Mutations in a minibinder against a Thomasclavelia DUF3850 protein

The target was a DUF3850 domain-containing protein from Thomasclavelia.

Target sequence: MVHEKLKMKGRHEIMIKTHELDVTASKFSELLESNYKIIKQNDYEQNDYILFREIETVEEEVSYTSKSQLTQIKQIINDEGIKEGYVLAVLNKI

Starting binder: SEELEKKTVTAIQFMLNLLEAAELIVRPYKEKSKEPFAKLSKEDKDSILRILDAGKKKIDEGFELAKELGDEEYTEMPEEIAKEREEMKKKL

Predicted starting complex, target first:
Amino acid sequence: MVHEKLKMKGRHEIMIKTHELDVTASKFSELLESNYKIIKQNDYEQNDYILFREIETVEEEVSYTSKSQLTQIKQIINDEGIKEGYVLAVLNKI
Amino acid sequence: SEELEKKTVTAIQFMLNLLEAAELIVRPYKEKSKEPFAKLSKEDKDSILRILDAGKKKIDEGFELAKELGDEEYTEMPEEIAKEREEMKKKL
């Protein structure tokens, strides 16, 4: 409803997306220690949001641990020092 | 003005993204249960509340910006999002 109203007013500004990214416990804990994270390349853009959700695998079953962290992308860095297919995301924790 | 309209749209978009993030936490349970909110752990509920509370100041800002614009459609958008936010909080 609100999205449709924005479109009808001719506001075709870049839609800010909310992404979900499931990460292992070790990758999740990295968020506690820094505001930088190397993530696999995707349609991430500056100002998009990423909800990181911790998952675990027990006997080949994947489940959510209920730990999550919402972030906003402040910057995407794709420089020569970063592995092909990955980007460095500078994040702001919400 | 055009600058005021941009600020208003930005505030509305922020409110939407926070609501969407909160809904993502619930989504796995919607696929498996007729009562998905009952399946949320305490940690899930705390995360949802934290996300929704982070948006409170921006929601208030969105209302004020929409008023300044004088466009009723822009006033309606923050009201709809606030309603959805409160409905979600009641289910937690």
């Amino acid at each position: 409803m609100v999205h449709e109203k924005l479109k009808m007013k001719g506001r075709h500004e870049i839609m800010i997306k909310t992404h979900e990214l499931d990460v292992t416990a070790s990758k999740f804990s990295e968020l506690l220690e820094s505001n930088y994270k190397i993530i696999k390349q995707n349609d991430y853009e500056q100002n998009d949001y990423i909800l990181f959700r911790e998952i675990e695998t027990v006997e080949e079953e994947v489940s959510y641990t209920s730990k999550s962290q919402l972030t906003q992308i402040k910057q995407i860095i794709n420089d020569e020092g970063i592995k092909e297919g990955y980007v460095l995301a500078v994040l702001n924790k919400i | 003005s055009e600058e005021l309209e941009k600020k208003t749209v930005t505030a509305i978009q922020f409110m939407l993204n926070l609501l969407e993030a909160a809904e993502l936490i619930v989504r796995p349970y919607k696929e498996k249960s007729k009562e998905p909110f009952a399946k949320l752990s305490k940690e899930d509920k705390d995360s949802i509340l934290r996300i929704l509370d982070a948006g409170k100041k921006k929601i208030d800002e969105g209302f004020e910006l929409a008023k300044e614009l004088g466009d009723e459609e822009y006033t309606e958008m923050p009201e709809e999002i606030a309603k959805e936010r409160e409905e979600m909080k009641k289910k937690l």

Every gain, loss and neutral result here, like every structure, was computed rather than measured.

Step 1, L18V/A21Q/I25F, was predicted to be severely damaging relative to the starting design, the first incumbent. On binder helix 1, L18 had grazed target L70 and I94, A21 had rested against target L70, and I25 had shared a backbone hydrogen bond with target R53. The variant could not be placed reliably. Larger side chains may have crowded this patch, but no single mutation could be blamed.

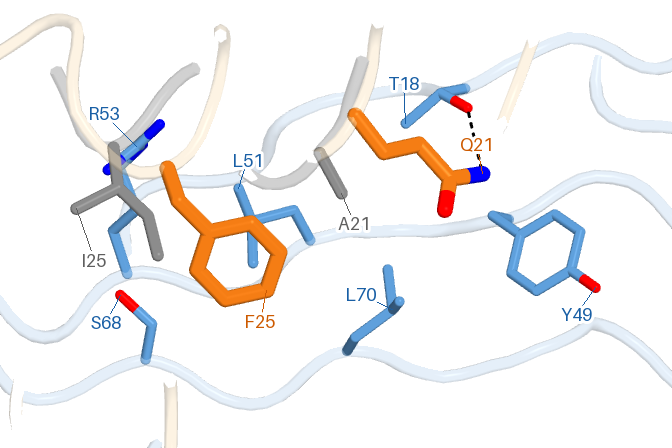
I25F and A21Q near target L51, R53 and L70, with old side chains in gray, new ones in orange and target residues in blue. Throughout, dashed lines are the polar contacts of just the one model drawn; some don't hold up in repeat predictions, and the text doesn't count them.

Step 2, Q13L/P28L/S47H, was strongly disfavored by the calculation. Binder Q13 had hydrogen-bonded to the backbone of target I16, which a leucine side chain cannot do, and L13 met target G10 instead. Binder L28 reached target R53 as well as Y64, while H47, on helix 2, traded a bond to target S68 for contacts with Q69 and the L70 backbone. The binder shifted, and its N17 lost a hydrogen bond to target T18.

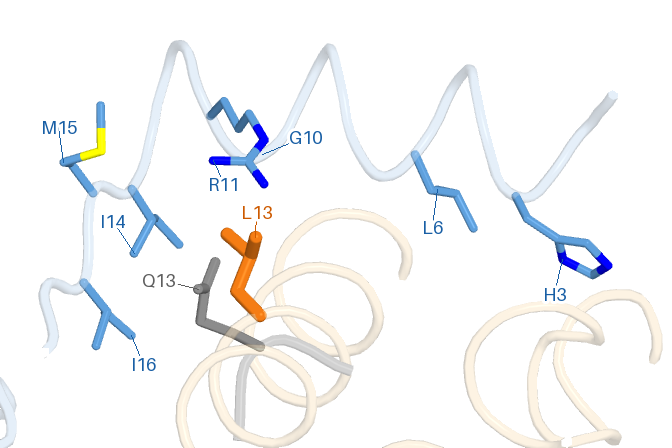
Q13L with target G10, I14, M15 and I16.

In step 3, L16Q made the design far less likely to bind, by the model. The helix 1 leucine had lain against target V2 and H3, and glutamine left no dependable binding arrangement. A polar amide was probably a poor substitute for hydrocarbon beside the valine.

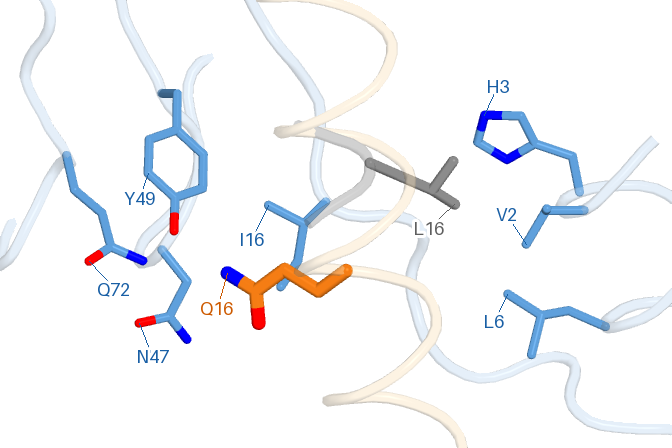
L16Q overlaid on the earlier pose, near target V2, H3 and L6.

The I51L variant of step 4 was predicted to bind much more weakly. Binder I51, on helix 2, had contacted target L70, and with leucine the binder's placement became uncertain. Since both side chains are hydrophobic and equal in size, the branching of isoleucine appeared to matter.

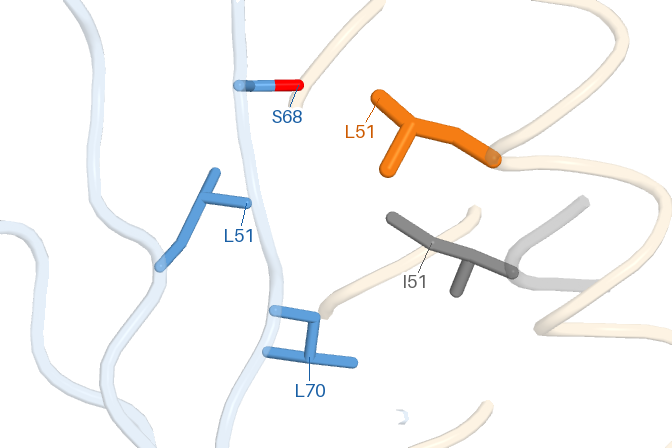
I51L overlaid on the earlier pose, with target L51, S68 and L70.

Step 5, I51K, was also predicted to be highly damaging, and yielded no trustworthy complex. Lysine placed a flexible, charged chain where isoleucine had met target L70. Burying charge is costly, but given the leucine result, loss of isoleucine's shape was the likelier common cause.

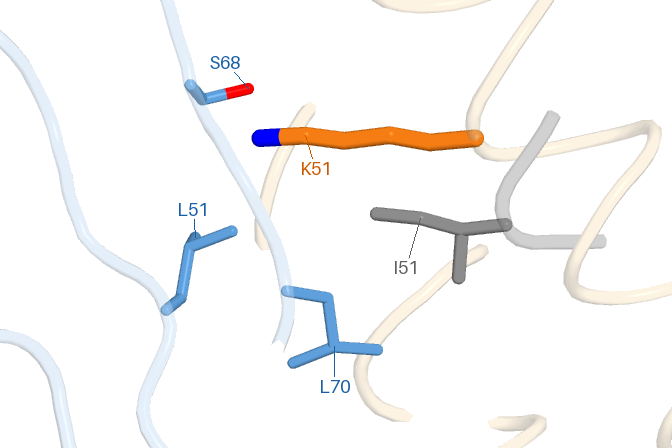
I51K superimposed on the earlier pose, beside target L51, S68 and L70.

The calculation disfavored G55T in step 6. Neither residue at this helix 2 position touched the target consistently, yet the binder moved: its E5 switched salt bridges from target R11 to K9, and its Q13 lost the bond to the target I16 backbone. The effect was presumably indirect, perhaps through the packing of the binder's own helices.

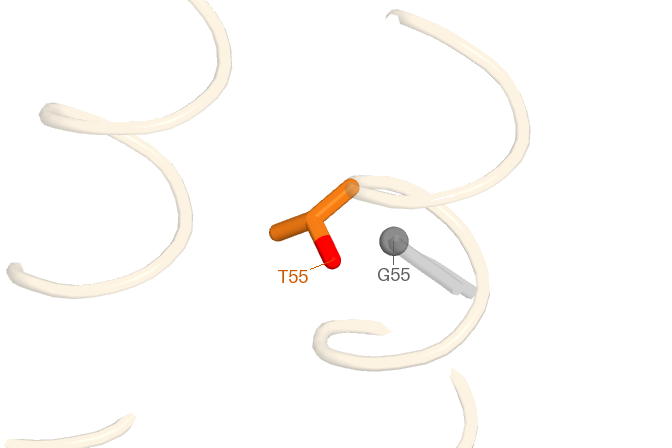
G55T, with no target residue close enough to draw.

In step 7, D44H was predicted to weaken binding greatly. On helix 2, histidine still touched target S66 but lacked the aspartate's hydrogen bond to it. Bonds from binder I25 to target R53 and binder S47 to target S68 also disappeared, suggesting that the compact carboxylate had helped seat this end of the interface.

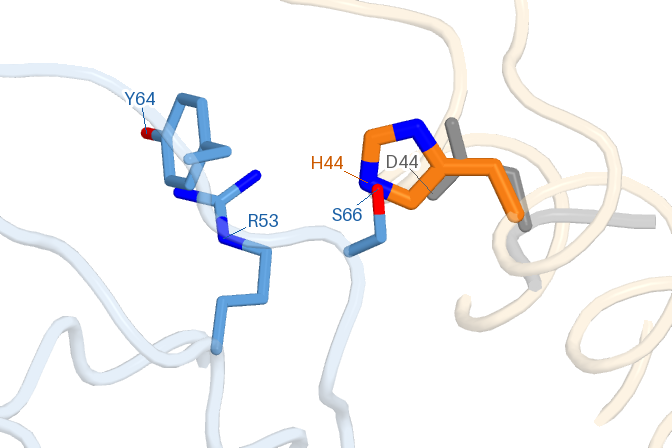
D44H with target R53, Y64 and S66.

Step 8, N17S, was predicted to be advantageous and gave a new incumbent. On helix 1, serine kept the asparagine's contacts with target I16 and Y49, including the bond to the I16 backbone, while the link to target T18 became a backbone hydrogen bond. Binder Q13 moved its hydrogen bond from target I16 to I14, and binder V9 also reached I14, although binder E20 lost its bond to target T18. A shorter side chain may have let the helix settle more comfortably against the target.

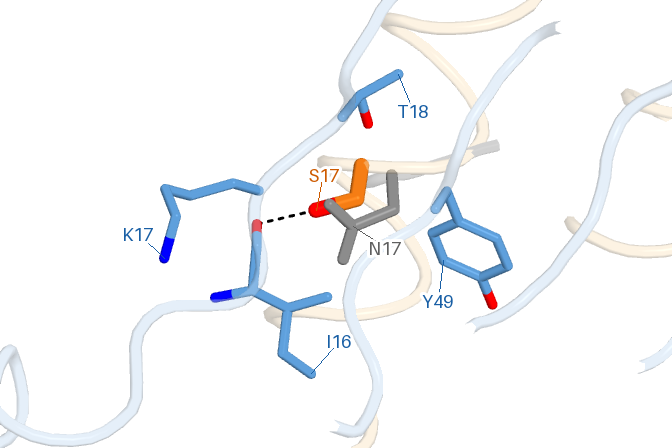
N17S with target I16, K17, T18 and Y49.

F14I, in step 9, was predicted to be tolerated, but brought no clear gain and was not kept. Binder F14, on helix 1, had covered target I16, N47 and Y49, and isoleucine retained I16 and Y49. Binder E2 gained a salt bridge to target R11 while packing around target I14 thinned. The aromatic ring seemed dispensable.

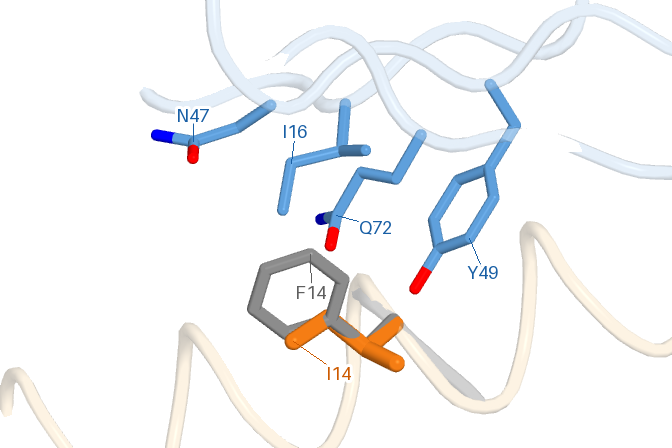
F14I with target I16, N47, Y49 and Q72.

Step 10, T8L/S17N/A38K, left the design less likely to bind than the incumbent, by the model. Binder L8 found a new contact with target L6, loop position 38 stayed out of steady contact, and the restored N17 bonded to target I16 and T18. The binder shifted, and its E5 left target R11 for K9. This fitted a preference for a small residue at 17 without isolating it.

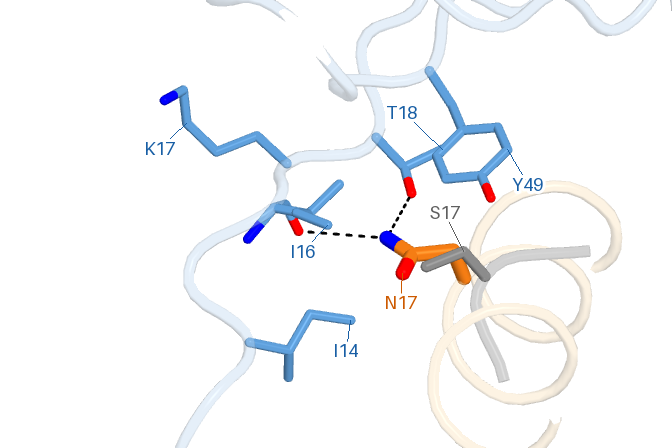
S17N with target I14, I16, T18 and Y49.

In step 11, Q13M/L18F/I51E was heavily disfavored by the calculation, which found no convincing placement. Methionine could not supply binder Q13's hydrogen bond to the target I14 backbone, F18 added bulk where leucine had met target Y49, and E51 put charge where isoleucine had met target L70. Earlier steps suggested that losing I51 could have sufficed.

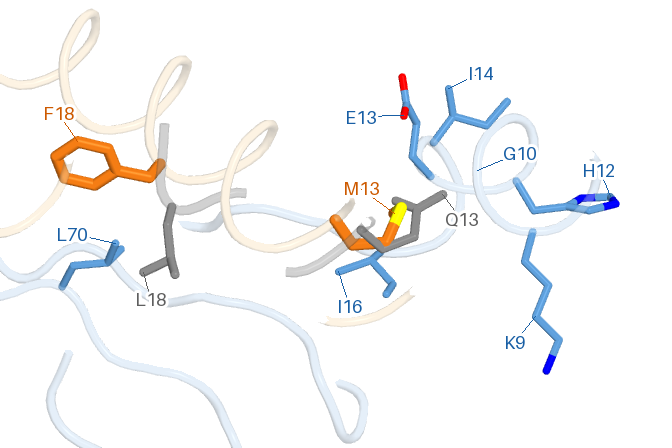
Q13M and L18F with target residues including I14, I16 and L70.

Step 12, F14N, left predicted binding about level, and the incumbent stayed. Asparagine gave up the ring's contacts with target I16 and N47, but stayed against Y49 and hydrogen-bonded to target Y49 and Q72. Binder D71 and Y74 lost hold of target K9, while binder I12 reached target L6. The gains may have offset the losses.

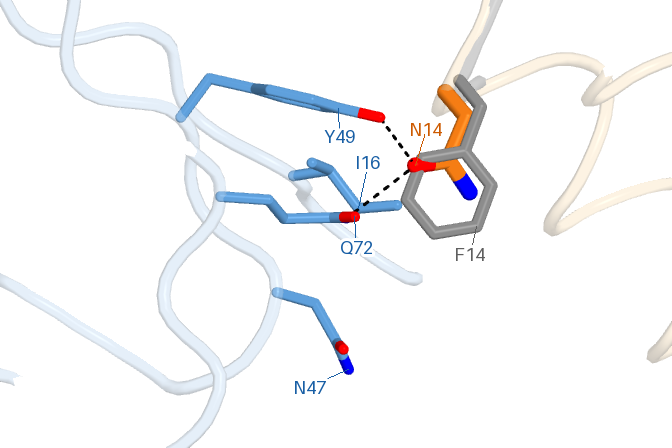
F14N beside target I16, N47, Y49 and Q72.

The S17A/S47M/P78V variant of step 13 was predicted to bind more tightly, and all three mutations passed into the new incumbent. Binder A17 kept the contacts with target I16 and Y49 and the backbone bond to T18, so the serine hydroxyl appeared unnecessary. Binder M47 replaced a hydrogen bond to target S68 with packing along S68 and Q69, a reach that suits a long, flexible side chain. Position 78, on helix 3, made no lasting target contact either way, though removing proline may have steadied the helix. Binder I25 also gained contact with target L51, while binder D44 lost its hydrogen bond to target S66. The credit could not be divided among the mutations.

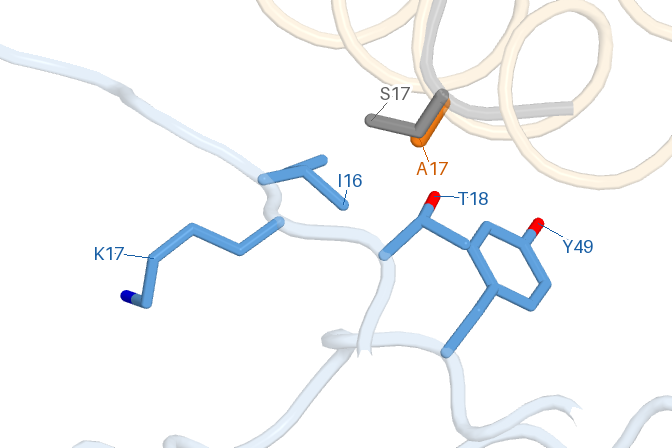
S17A with target I16, K17, T18 and Y49.

Step 14, T10I/F14K/R50K, was neutral in the calculation and was not carried forward. Binder positions 10 and 50 only skimmed the target before and after. Binder K14 met target I16, N47 and Y49 as phenylalanine had, probably through the hydrocarbon part of its chain.

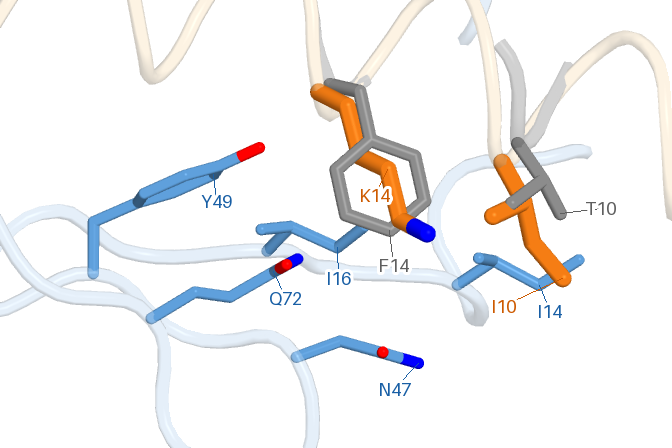
F14K and T10I with target I14, I16, N47 and Y49.

In step 15, E2W/L16F/Y74G was predicted to be damaging. Tryptophan forfeited binder E2's salt bridge to target R11, and the bridge from binder E5 went too. Binder F16 contacted target H3 and L6 in place of V2, while glycine on helix 3 removed most of Y74's contact with target K9. Any of these could have contributed.

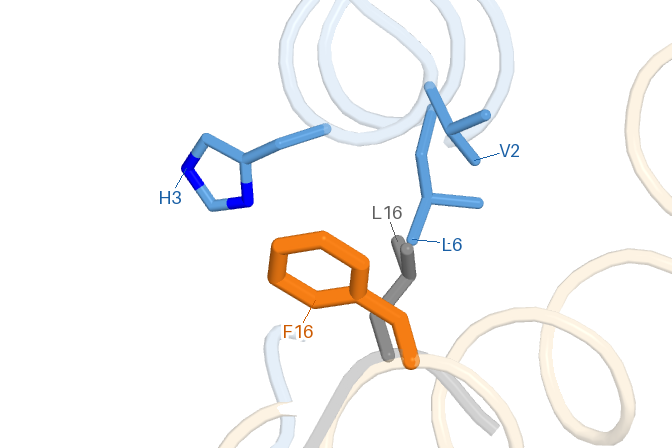
L16F with target V2, H3 and L6.

With E5Q/A17L/E20D in step 16, the model found binding far less likely and settled on no reliable arrangement. All three mutations lay on helix 1. Q5 removed a charge that had paired with target R11, D20 shortened a side chain that had touched target T18, and L17 added bulk beside target I16 and Y49. Crowding at 17 was plausible but was not tested alone.

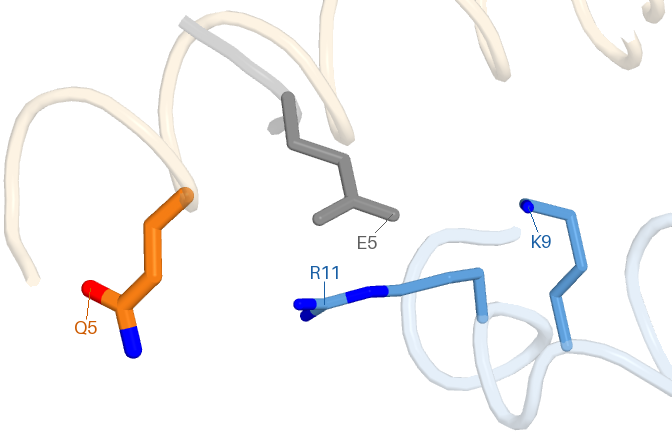
E5Q overlaid on the earlier pose, with target K9 and R11.

Step 17, I25M/D44N/R50Y, gave a design predicted to bind far more weakly. Binder M25 kept target L51 and reached S68 but lost the backbone bond to R53. Binder N44 only brushed target S66, while Y50 made fuller contact with target I94. Binder L24 and M47 came away from target L51 and Q69, respectively, suggesting that the new contacts came at the expense of the existing fit.

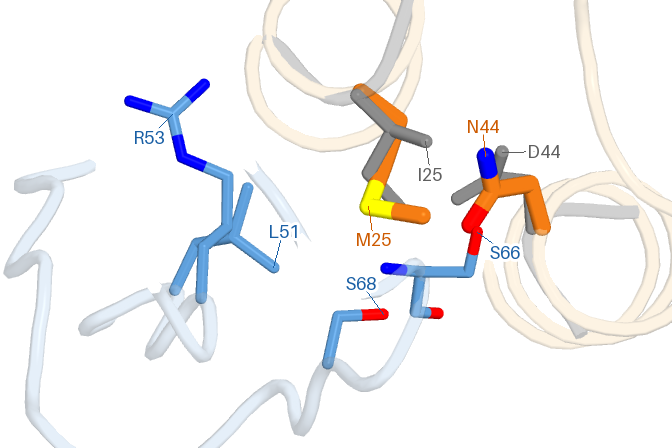
I25M and D44N with target L51, R53, S66 and S68.

The best design overall was the incumbent from step 13, which differed from the start by N17A/S47M/P78V. It was favored over the starting binder by the calculation, and its interface was modelled with confidence.

Final binder: SEELEKKTVTAIQFMLALLEAAELIVRPYKEKSKEPFAKLSKEDKDMILRILDAGKKKIDEGFELAKELGDEEYTEMVEEIAKEREEMKKKL

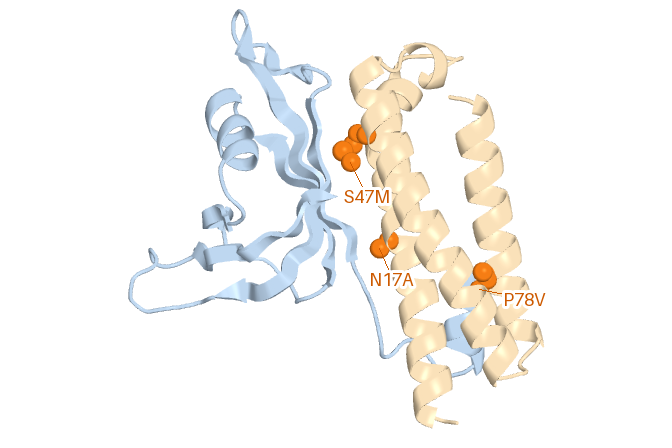
The whole final complex, with the target in pale blue, the binder in pale orange and side chains that differ from the start as orange spheres.

The predictions favored a binder whose first helix carried most of the interface, with a small residue at 17, serine or alanine, facing target I16, T18 and Y49. They favored leucine at binder 16 against target V2 and, on helix 2, isoleucine at 51 against target L70 and aspartate at 44 beside target S66. Single mutations supported the importance of each of these positions. Evidence from combined mutations, and so less certain, pointed to keeping binder Q13 for the target's loop backbone, acidic E2 and E5 for target R11, A21 and I25 for target L70 and L51, and Y74 for target K9. Binder M47 and V78 were favored only as a set with A17.

Binder position 14 was permissive, accepting aromatic, aliphatic, amide and basic side chains with little predicted change. The calculations argued against glutamine at binder 16, histidine at 44, threonine in place of G55 and probably bulk at 17. At binder 51 they disfavored both charge and the seemingly conservative change to leucine.